# Fitting a nanobody to the helices of a sigma factor

Oily and aromatic side chains lie beside charged ones on the helical face of this actinomycete sigma factor. A binder must cover the greasy parts without stripping water from charges it cannot pair.

Target sequence: MSMTAVEQAYRRHWARLLALLTAELRDLDLAEESLQDAFAAALAAWPPEPANPPAWLLTTARRRALSRLRREAVAARKLPLLVVDDPPRPRPSPTSGSS

Starting nanobody: QVQLVESGGGLVQAGGSLRLSCAASGRTISLYSVGWFRQAQGKEREFVATITGIGGSTYYTNSVKGRFTISRDDATNTVYLQMNSLKPEDTAIYYCAAVFEPFMSSYDDPSSYRYWGQGTQVTVSS

Predicted starting complex, target first:
Amino acid sequence: MSMTAVEQAYRRHWARLLALLTAELRDLDLAEESLQDAFAAALAAWPPEPANPPAWLLTTARRRALSRLRREAVAARKLPLLVVDDPPRPRPSPTSGSS
Amino acid sequence: QVQLVESGGGLVQAGGSLRLSCAASGRTISLYSVGWFRQAQGKEREFVATITGIGGSTYYTNSVKGRFTISRDDATNTVYLQMNSLKPEDTAIYYCAAVFEPFMSSYDDPSSYRYWGQGTQVTVSS
């Protein structure tokens, strides 16, 4: 039984990467979920292991965190619109592409 | 956030078999360690089995070794407990629990798990 590259990266880097990401995002839950997403992505993408696994993981986690924040910001705008008495403007649609 | 829903419990005669399912939603749990715990009436919750996230190592309490098998299907985000040769002493509410600890060392401690299902009743009649 051999240890996978993802297992090695987890054992070596998880705690430090989580601390760095939590400090950057100021949100432990978001940092934890985004770093988990990065490790899951590594499981699908490795091998081959990148030249700098902790940098790859951190970059990936930051990207996933930004995607989550964008989705939450969109949802928050929709939620207030649904409860407002005045008719709201339609939620911003993605650029209307004519088919 | 992870939501866990158990299913597959029921009434079965001694010697019978059941398969419990723990379906996860909200997140992929492929790297999570997932355990089954059970609680008989009037007793404390006790460890039954755990499967780790990476490596798929399995651990069982002694009273179920050779009779129960824990497995995972990451394509459906589901963990199973196959229970064979059931005995009346296996009667309990069975709970699924999960935590992001791919190489878990405290697998038999309920306090080590973050997410819990609602439980499914298993009743084994003699």
């Amino acid at each position: 039984m051999s240890m996978t590259a993802v297992e090695q990266a987890y054992r070596r880097h998880w705690a430090r990467l989580l601390a760095l990401l939590t400090a950057e995002l100021r949100d432990l839950d978001l940092a934890e979920e985004s770093l988990q997403d990065a490790f899951a992505a590594a499981l699908a993408a490795w091998p081959p292991e990148p030249a700098n696994p902790p940098a790859w993981l951190l970059t990936t986690a930051r990207r996933r965190a930004l995607s989550r924040l964008r989705r939450e910001a969109v949802a928050a705008r929709k939620l207030p619109l649904l409860v407002v008495d005045d008719p709201p403007r339609p939620r911003p649609s993605p650029t209307s592409g004519s088919s | 956030q992870v939501q866990l829903v158990e299913s597959g419990g029921g009434l079965v005669q001694a010697g019978g078999s059941l398969r419990l399912s723990c379906a996860a939603s909200g997140r992929t749990i492929s790297l999570y360690s997932v355990g089954w715990f059970r609680q008989a009436q009037g007793k404390e919750r006790e460890f039954v089995a755990t499967i780790t996230g990476i490596g798929g190592s399995t651990y069982y309490t002694n009273s179920v070794k050779g009779r129960f098998t824990i497995s995972r299907d990451d394509a459906t985000n589901t963990v199973y407990l196959q229970m064979n040769s059931l005995k009346p002493e296996d009667t309990a509410i069975y709970y699924c629990a999960a935590v992001f600890e791919p190489f878990m060392s405290s697998y038999d401690d309920p306090s080590s798990y973050r997410y819990w299902g609602q439980g499914t009743q298993v009743t084994v009649s003699s």

Numbering is sequential along each chain, with no antibody scheme. All structures and outcomes here were computed, and none was measured. Each design changed the best nanobody so far, called the template. The starting sequence had no reliable pose on the target.

## Design 1: L31M and F103L

With L31M in CDR1 and F103L in CDR3, the modelled interface improved. A defined pose emerged, with M31 against target V6, F39 and L43, and L103 against target Y10 and R11. Flexible methionine and compact leucine may fit these surfaces more easily, though their contributions were not separable. This became the template.

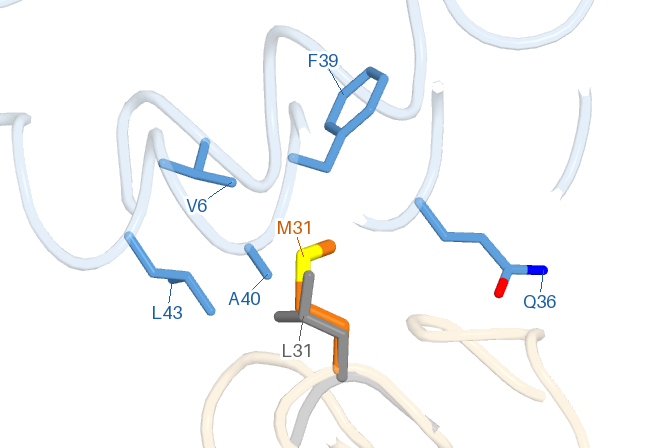
L31M near target V6, F39 and L43, with the old side chain gray, the new orange and the target blue. In every panel, a dashed line is a polar contact in that particular model; the discussion ignores those that don't recur across predictions.

## Design 2: R27F and P102I

The modelled interface deteriorated sharply under R27F (CDR1) and P102I (CDR3), leaving no trustworthy pose. R27 had formed salt bridges with target E33 and D37 and a hydrogen bond to Q36, which phenylalanine cannot replace. P102 had rested on target Y10 and may also have stiffened its loop.

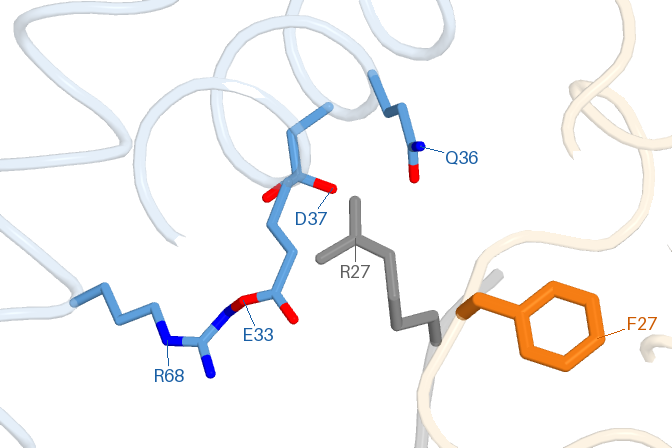
R27F laid onto the template's pose, near target E33, Q36, D37 and R68.

## Design 3: M31L and L103H

M31L and L103H made the modelled interface worse and its placement uncertain. Branched leucine replaced methionine at target V6, F39 and L43, while polar histidine was perhaps a poor substitute against target Y10 and R11.

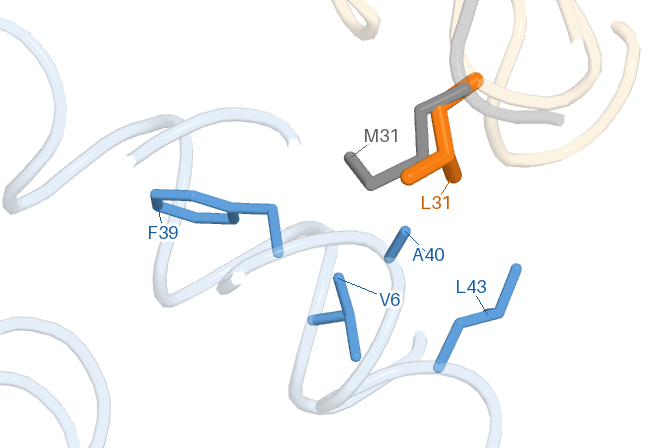
M31L beside target V6, F39, A40 and L43.

## Design 4: G55L and L103Y

A large deterioration followed G55L (CDR2) and L103Y, with no dependable pose. The backbone of G55 had hydrogen-bonded to target E7. Leucine may have crowded that approach, or tyrosine may have been too bulky beside target Y10 and R11.

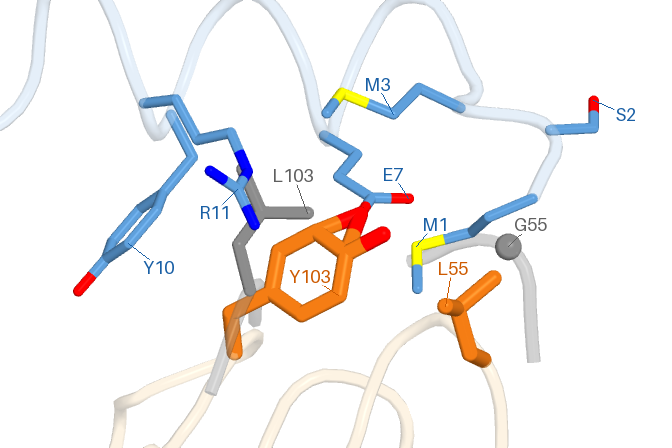
L103Y and G55L near target M3, E7, Y10 and R11.

## Design 5: G55T and L103P

G55T with L103P also left the modelled interface far worse, and the pose unresolved. Threonine branches close to the backbone that had bonded to target E7. Proline restricts the loop and lacks leucine's reach toward target Y10 and R11.

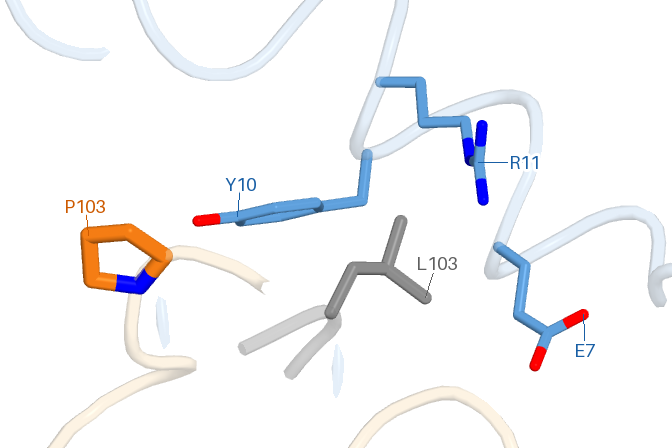
L103P overlaid on the template's pose, by target E7, Y10 and R11.

## Design 6: F100S and P102W

Two CDR3 changes, F100S and P102W, badly degraded the modelled interface. F100 had nestled against target Y10, W14 and Q36, a surface serine is too small to cover. Tryptophan added bulk where proline had met Y10, and no firm pose remained.

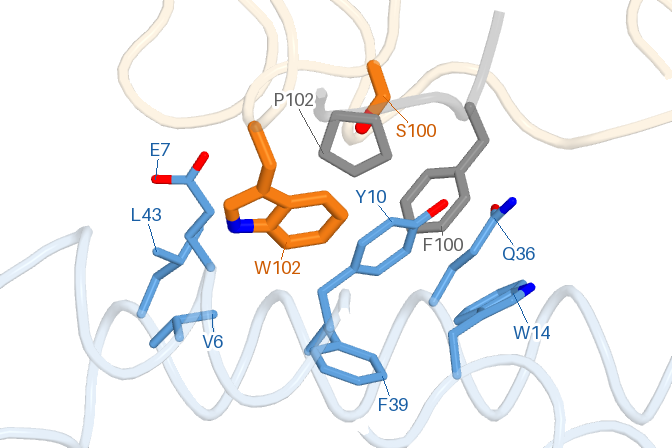
P102W and F100S near target Y10, W14 and Q36.

## Design 7: F100T and P102W

Pairing F100T with P102W brought another steep deterioration and no settled pose. Threonine likewise offers no ring to target Y10 and W14. Since both designs carried W102, the changes at 100 could not be blamed alone.

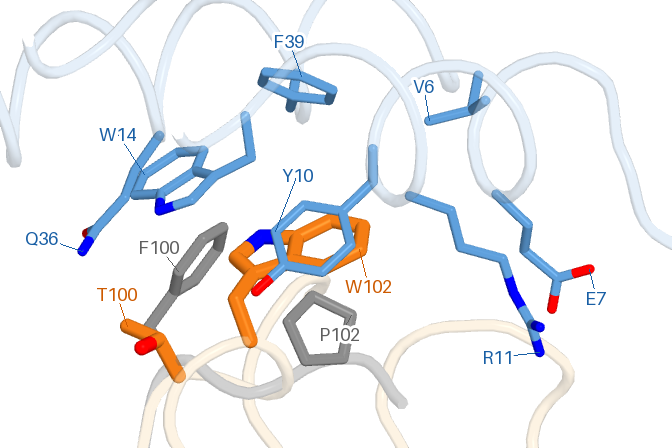
P102W and F100T superimposed on the template's pose, near target Y10, W14 and Q36.

## Design 8: R27G and R114W

After R27G and R114W (CDR3), the modelled interface was much worse, with no reliable placement. R27 had paired with target E33 and D37, and R114 with target E32. Removing both positive charges probably weakened the match to this acidic stretch.

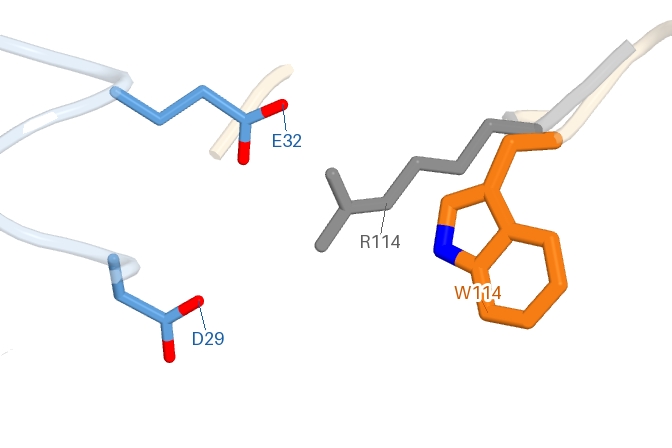
R114W placed on the template's pose, near target D29 and E32.

## Design 9: E101M and R114N

The modelled interface deteriorated with the CDR3 changes E101M and R114N, and the pose became doubtful. Neutral asparagine cannot reproduce the salt bridge to target E32. E101 had only grazed target Y10, so its contacts explained little.

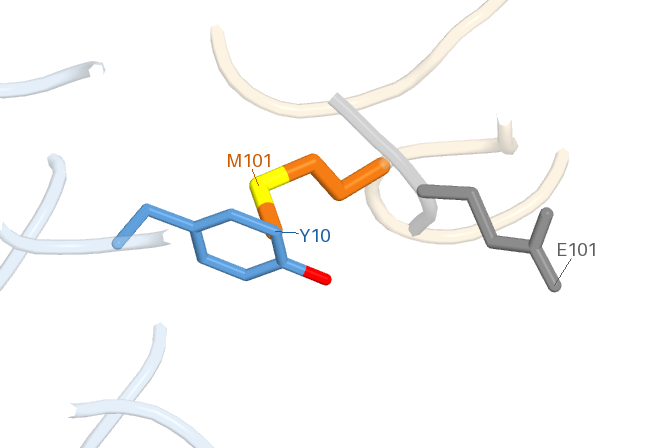
E101M laid onto the template's pose, beside target Y10.

## Design 10: M31S and E101Q

M31S and E101Q worsened the modelled interface, yielding no clear pose. Small, polar serine probably left target V6, F39 and L43 uncovered. Glutamine kept roughly the shape of E101 but removed its charge near target Y10.

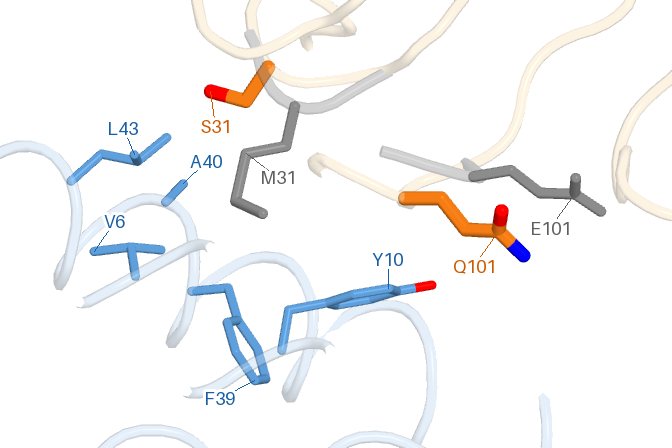
M31S and E101Q with target V6, Y10, F39 and L43.

## Design 11: R27S and F100Y

Combining R27S and F100Y gave a poorer modelled interface without a convincing pose. Serine cannot form arginine's salt bridges to target E33 and D37. Tyrosine preserved the ring at 100 but added a hydroxyl that might be awkward beside target Y10 and W14.

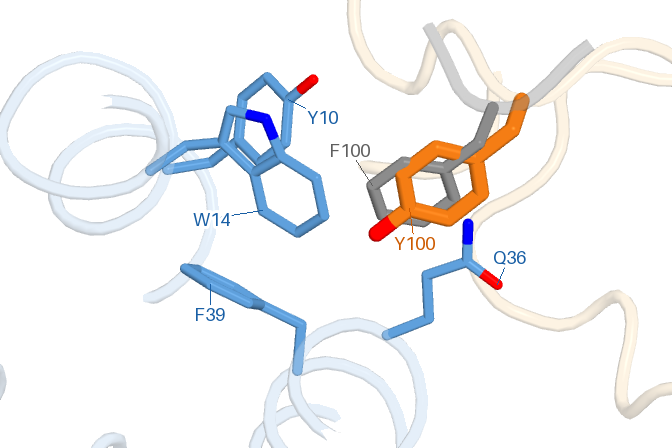
F100Y among target Y10, W14, Q36 and F39.

## Design 12: Y32N and I54P

Y32N (CDR1) and I54P (CDR2) improved the modelled interface greatly. I54 had lain against target E7 and Y10, whereas P54 met E7 and L43, and binder L103 now also reached target M3. Proline may have held CDR2 in a favorable shape. N32 made no lasting contact, giving up tyrosine's hydrogen bond to target Q36. Both changes entered the template.

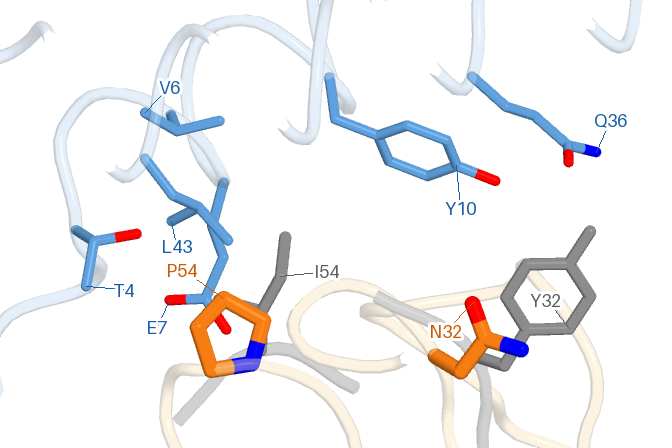
I54P and Y32N near target E7, Y10, Q36 and L43.

## Design 13: S30N and P54K

S30N (CDR1) and P54K caused a severe deterioration, leaving the pose undetermined. S30 had only brushed target L43. Lysine might seem a partner for target E7, but it sacrificed proline's rigidity and compact contact with L43.

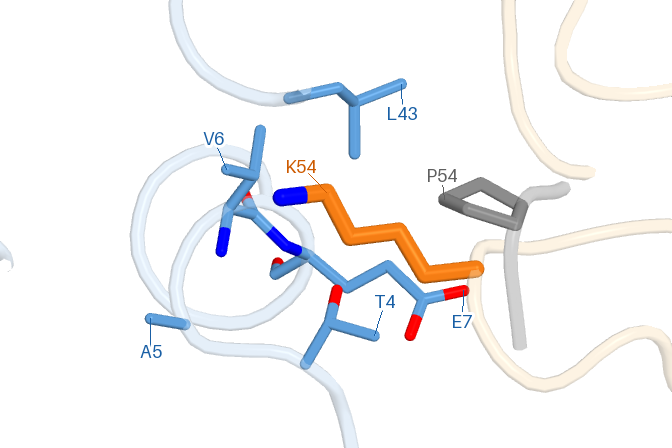
P54K overlaid on the template's pose, near target V6, E7 and L43.

## Design 14: F100I and L103M

The modelled interface fared far worse with F100I and L103M, and no credible pose emerged. F100 had covered target Y10, W14 and Q36, and L103 target M3, E7, Y10 and R11. Both replacements were hydrophobic, suggesting that shape mattered too.

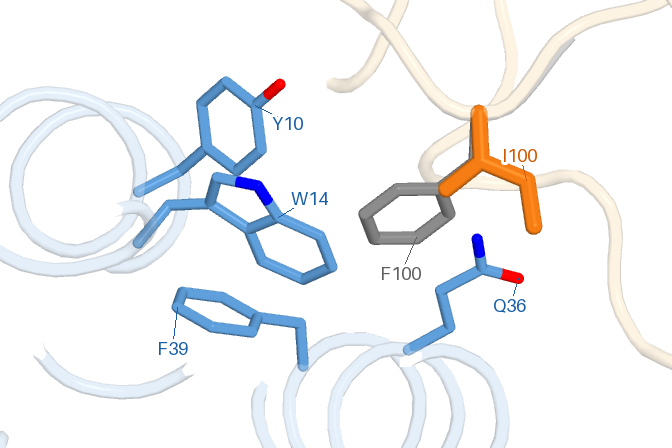
F100I superimposed on the template's pose, by target Y10, W14, Q36 and F39.

## Design 15: G55S and L103I

G55S and L103I left the modelled interface essentially unchanged. S55 kept the backbone hydrogen bond to target E7 and added another, while binder Q1 gained a backbone hydrogen bond with target E33. I103 retained target M3 and E7 but lost Y10 and R11. Gains and losses may have cancelled, and the template stayed.

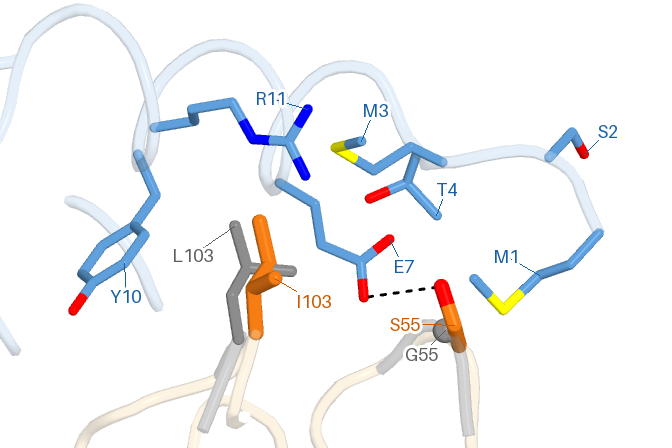
L103I and G55S near target M3, E7, Y10 and R11.

## Design 16: M31L and P54L

Under M31L and P54L, the modelled interface deteriorated markedly. L31 still touched target V6, F39 and L43, but L54 exchanged L43 for M3 while staying on E7. The pose shifted, breaking the bond from binder G55 to E7 and the contact of L103 with M3. That pattern made position 54 the likelier cause.

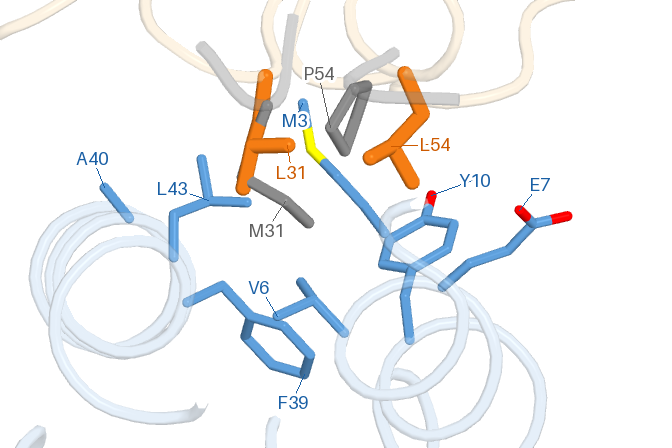
M31L and P54L with target M3, V6, E7, F39 and L43.

## Design 17: R27M and G53A

R27M with G53A (CDR2) produced a much poorer modelled interface and no secure pose. Methionine is long like arginine but cannot replace its salt bridge to target D37 or its hydrogen bond to Q36. G53 had scarcely met target E7, though alanine could have strained the loop.

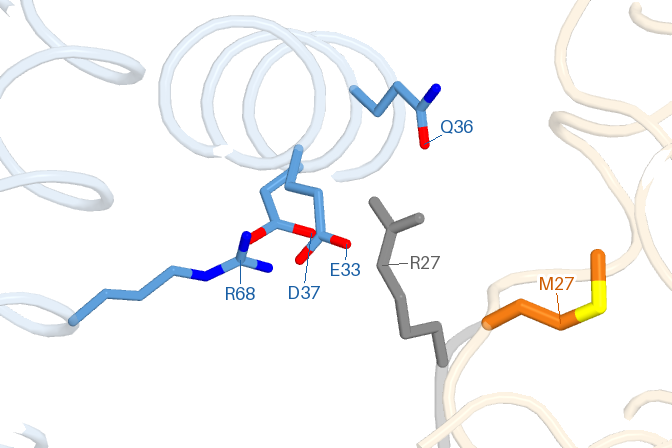
R27M placed on the template's pose, near target E33, Q36, D37 and R68.

## Design 18: N32Y and R114K

N32Y and R114K improved the modelled interface, and both were kept. Y32 regained the hydrogen bond to target Q36 that asparagine had lacked, a plausible source of the gain. Neither arginine nor lysine at 114 held a steady target contact. In hindsight, proline probably drove the improvement in design 12, although it was never tested alone.

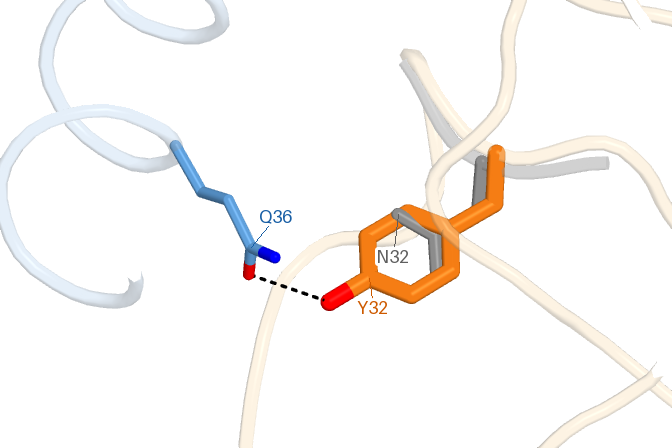
N32Y beside target Q36.

## What this target wants from a binder

Design 18 was the best overall, with a confidently predicted interface far better than the start. It carried L31M, I54P, F103L and R114K.

Final nanobody: QVQLVESGGGLVQAGGSLRLSCAASGRTISMYSVGWFRQAQGKEREFVATITGPGGSTYYTNSVKGRFTISRDDATNTVYLQMNSLKPEDTAIYYCAAVFEPLMSSYDDPSSYKYWGQGTQVTVSS

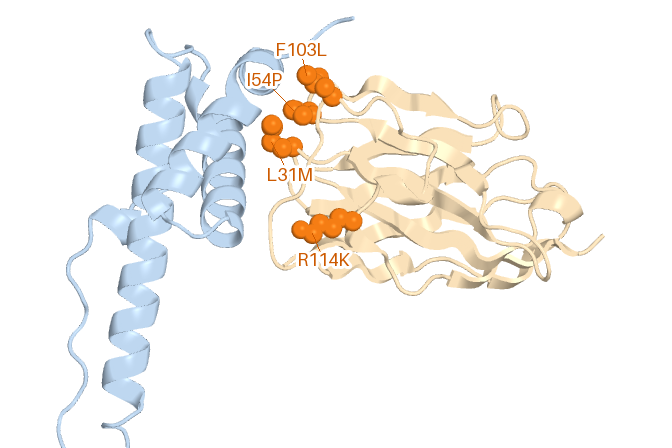
The final complex, with the target pale blue, the binder pale orange and side chains that differ from the start as orange spheres.

The predictions favored two hydrophobic anchors. Binder M31 lay on target V6, F39, A40 and L43, while F100, P102 and L103 surrounded target Y10 and extended to W14, R11 and M3. That suggests a flexible nonpolar chain at 31, a phenyl ring at 100, proline at 102 and a medium aliphatic chain at 103. In CDR2, they favored proline at 54 against target E7 and L43, then glycine or possibly serine at 55 to hydrogen-bond with E7.

On the polar side, they favored binder R27 for target E33, Q36 and D37, despite the like charge of target R68 nearby. Binder Y32 and Q1 added hydrogen bonds to Q36 and E33, respectively.

The predictions argued against removing the charge at 27, shrinking the side chains at 31 or 100, replacing either proline, or putting bulk at 55 or a ring at 103. Because changes always came in pairs, each warning remains an inference.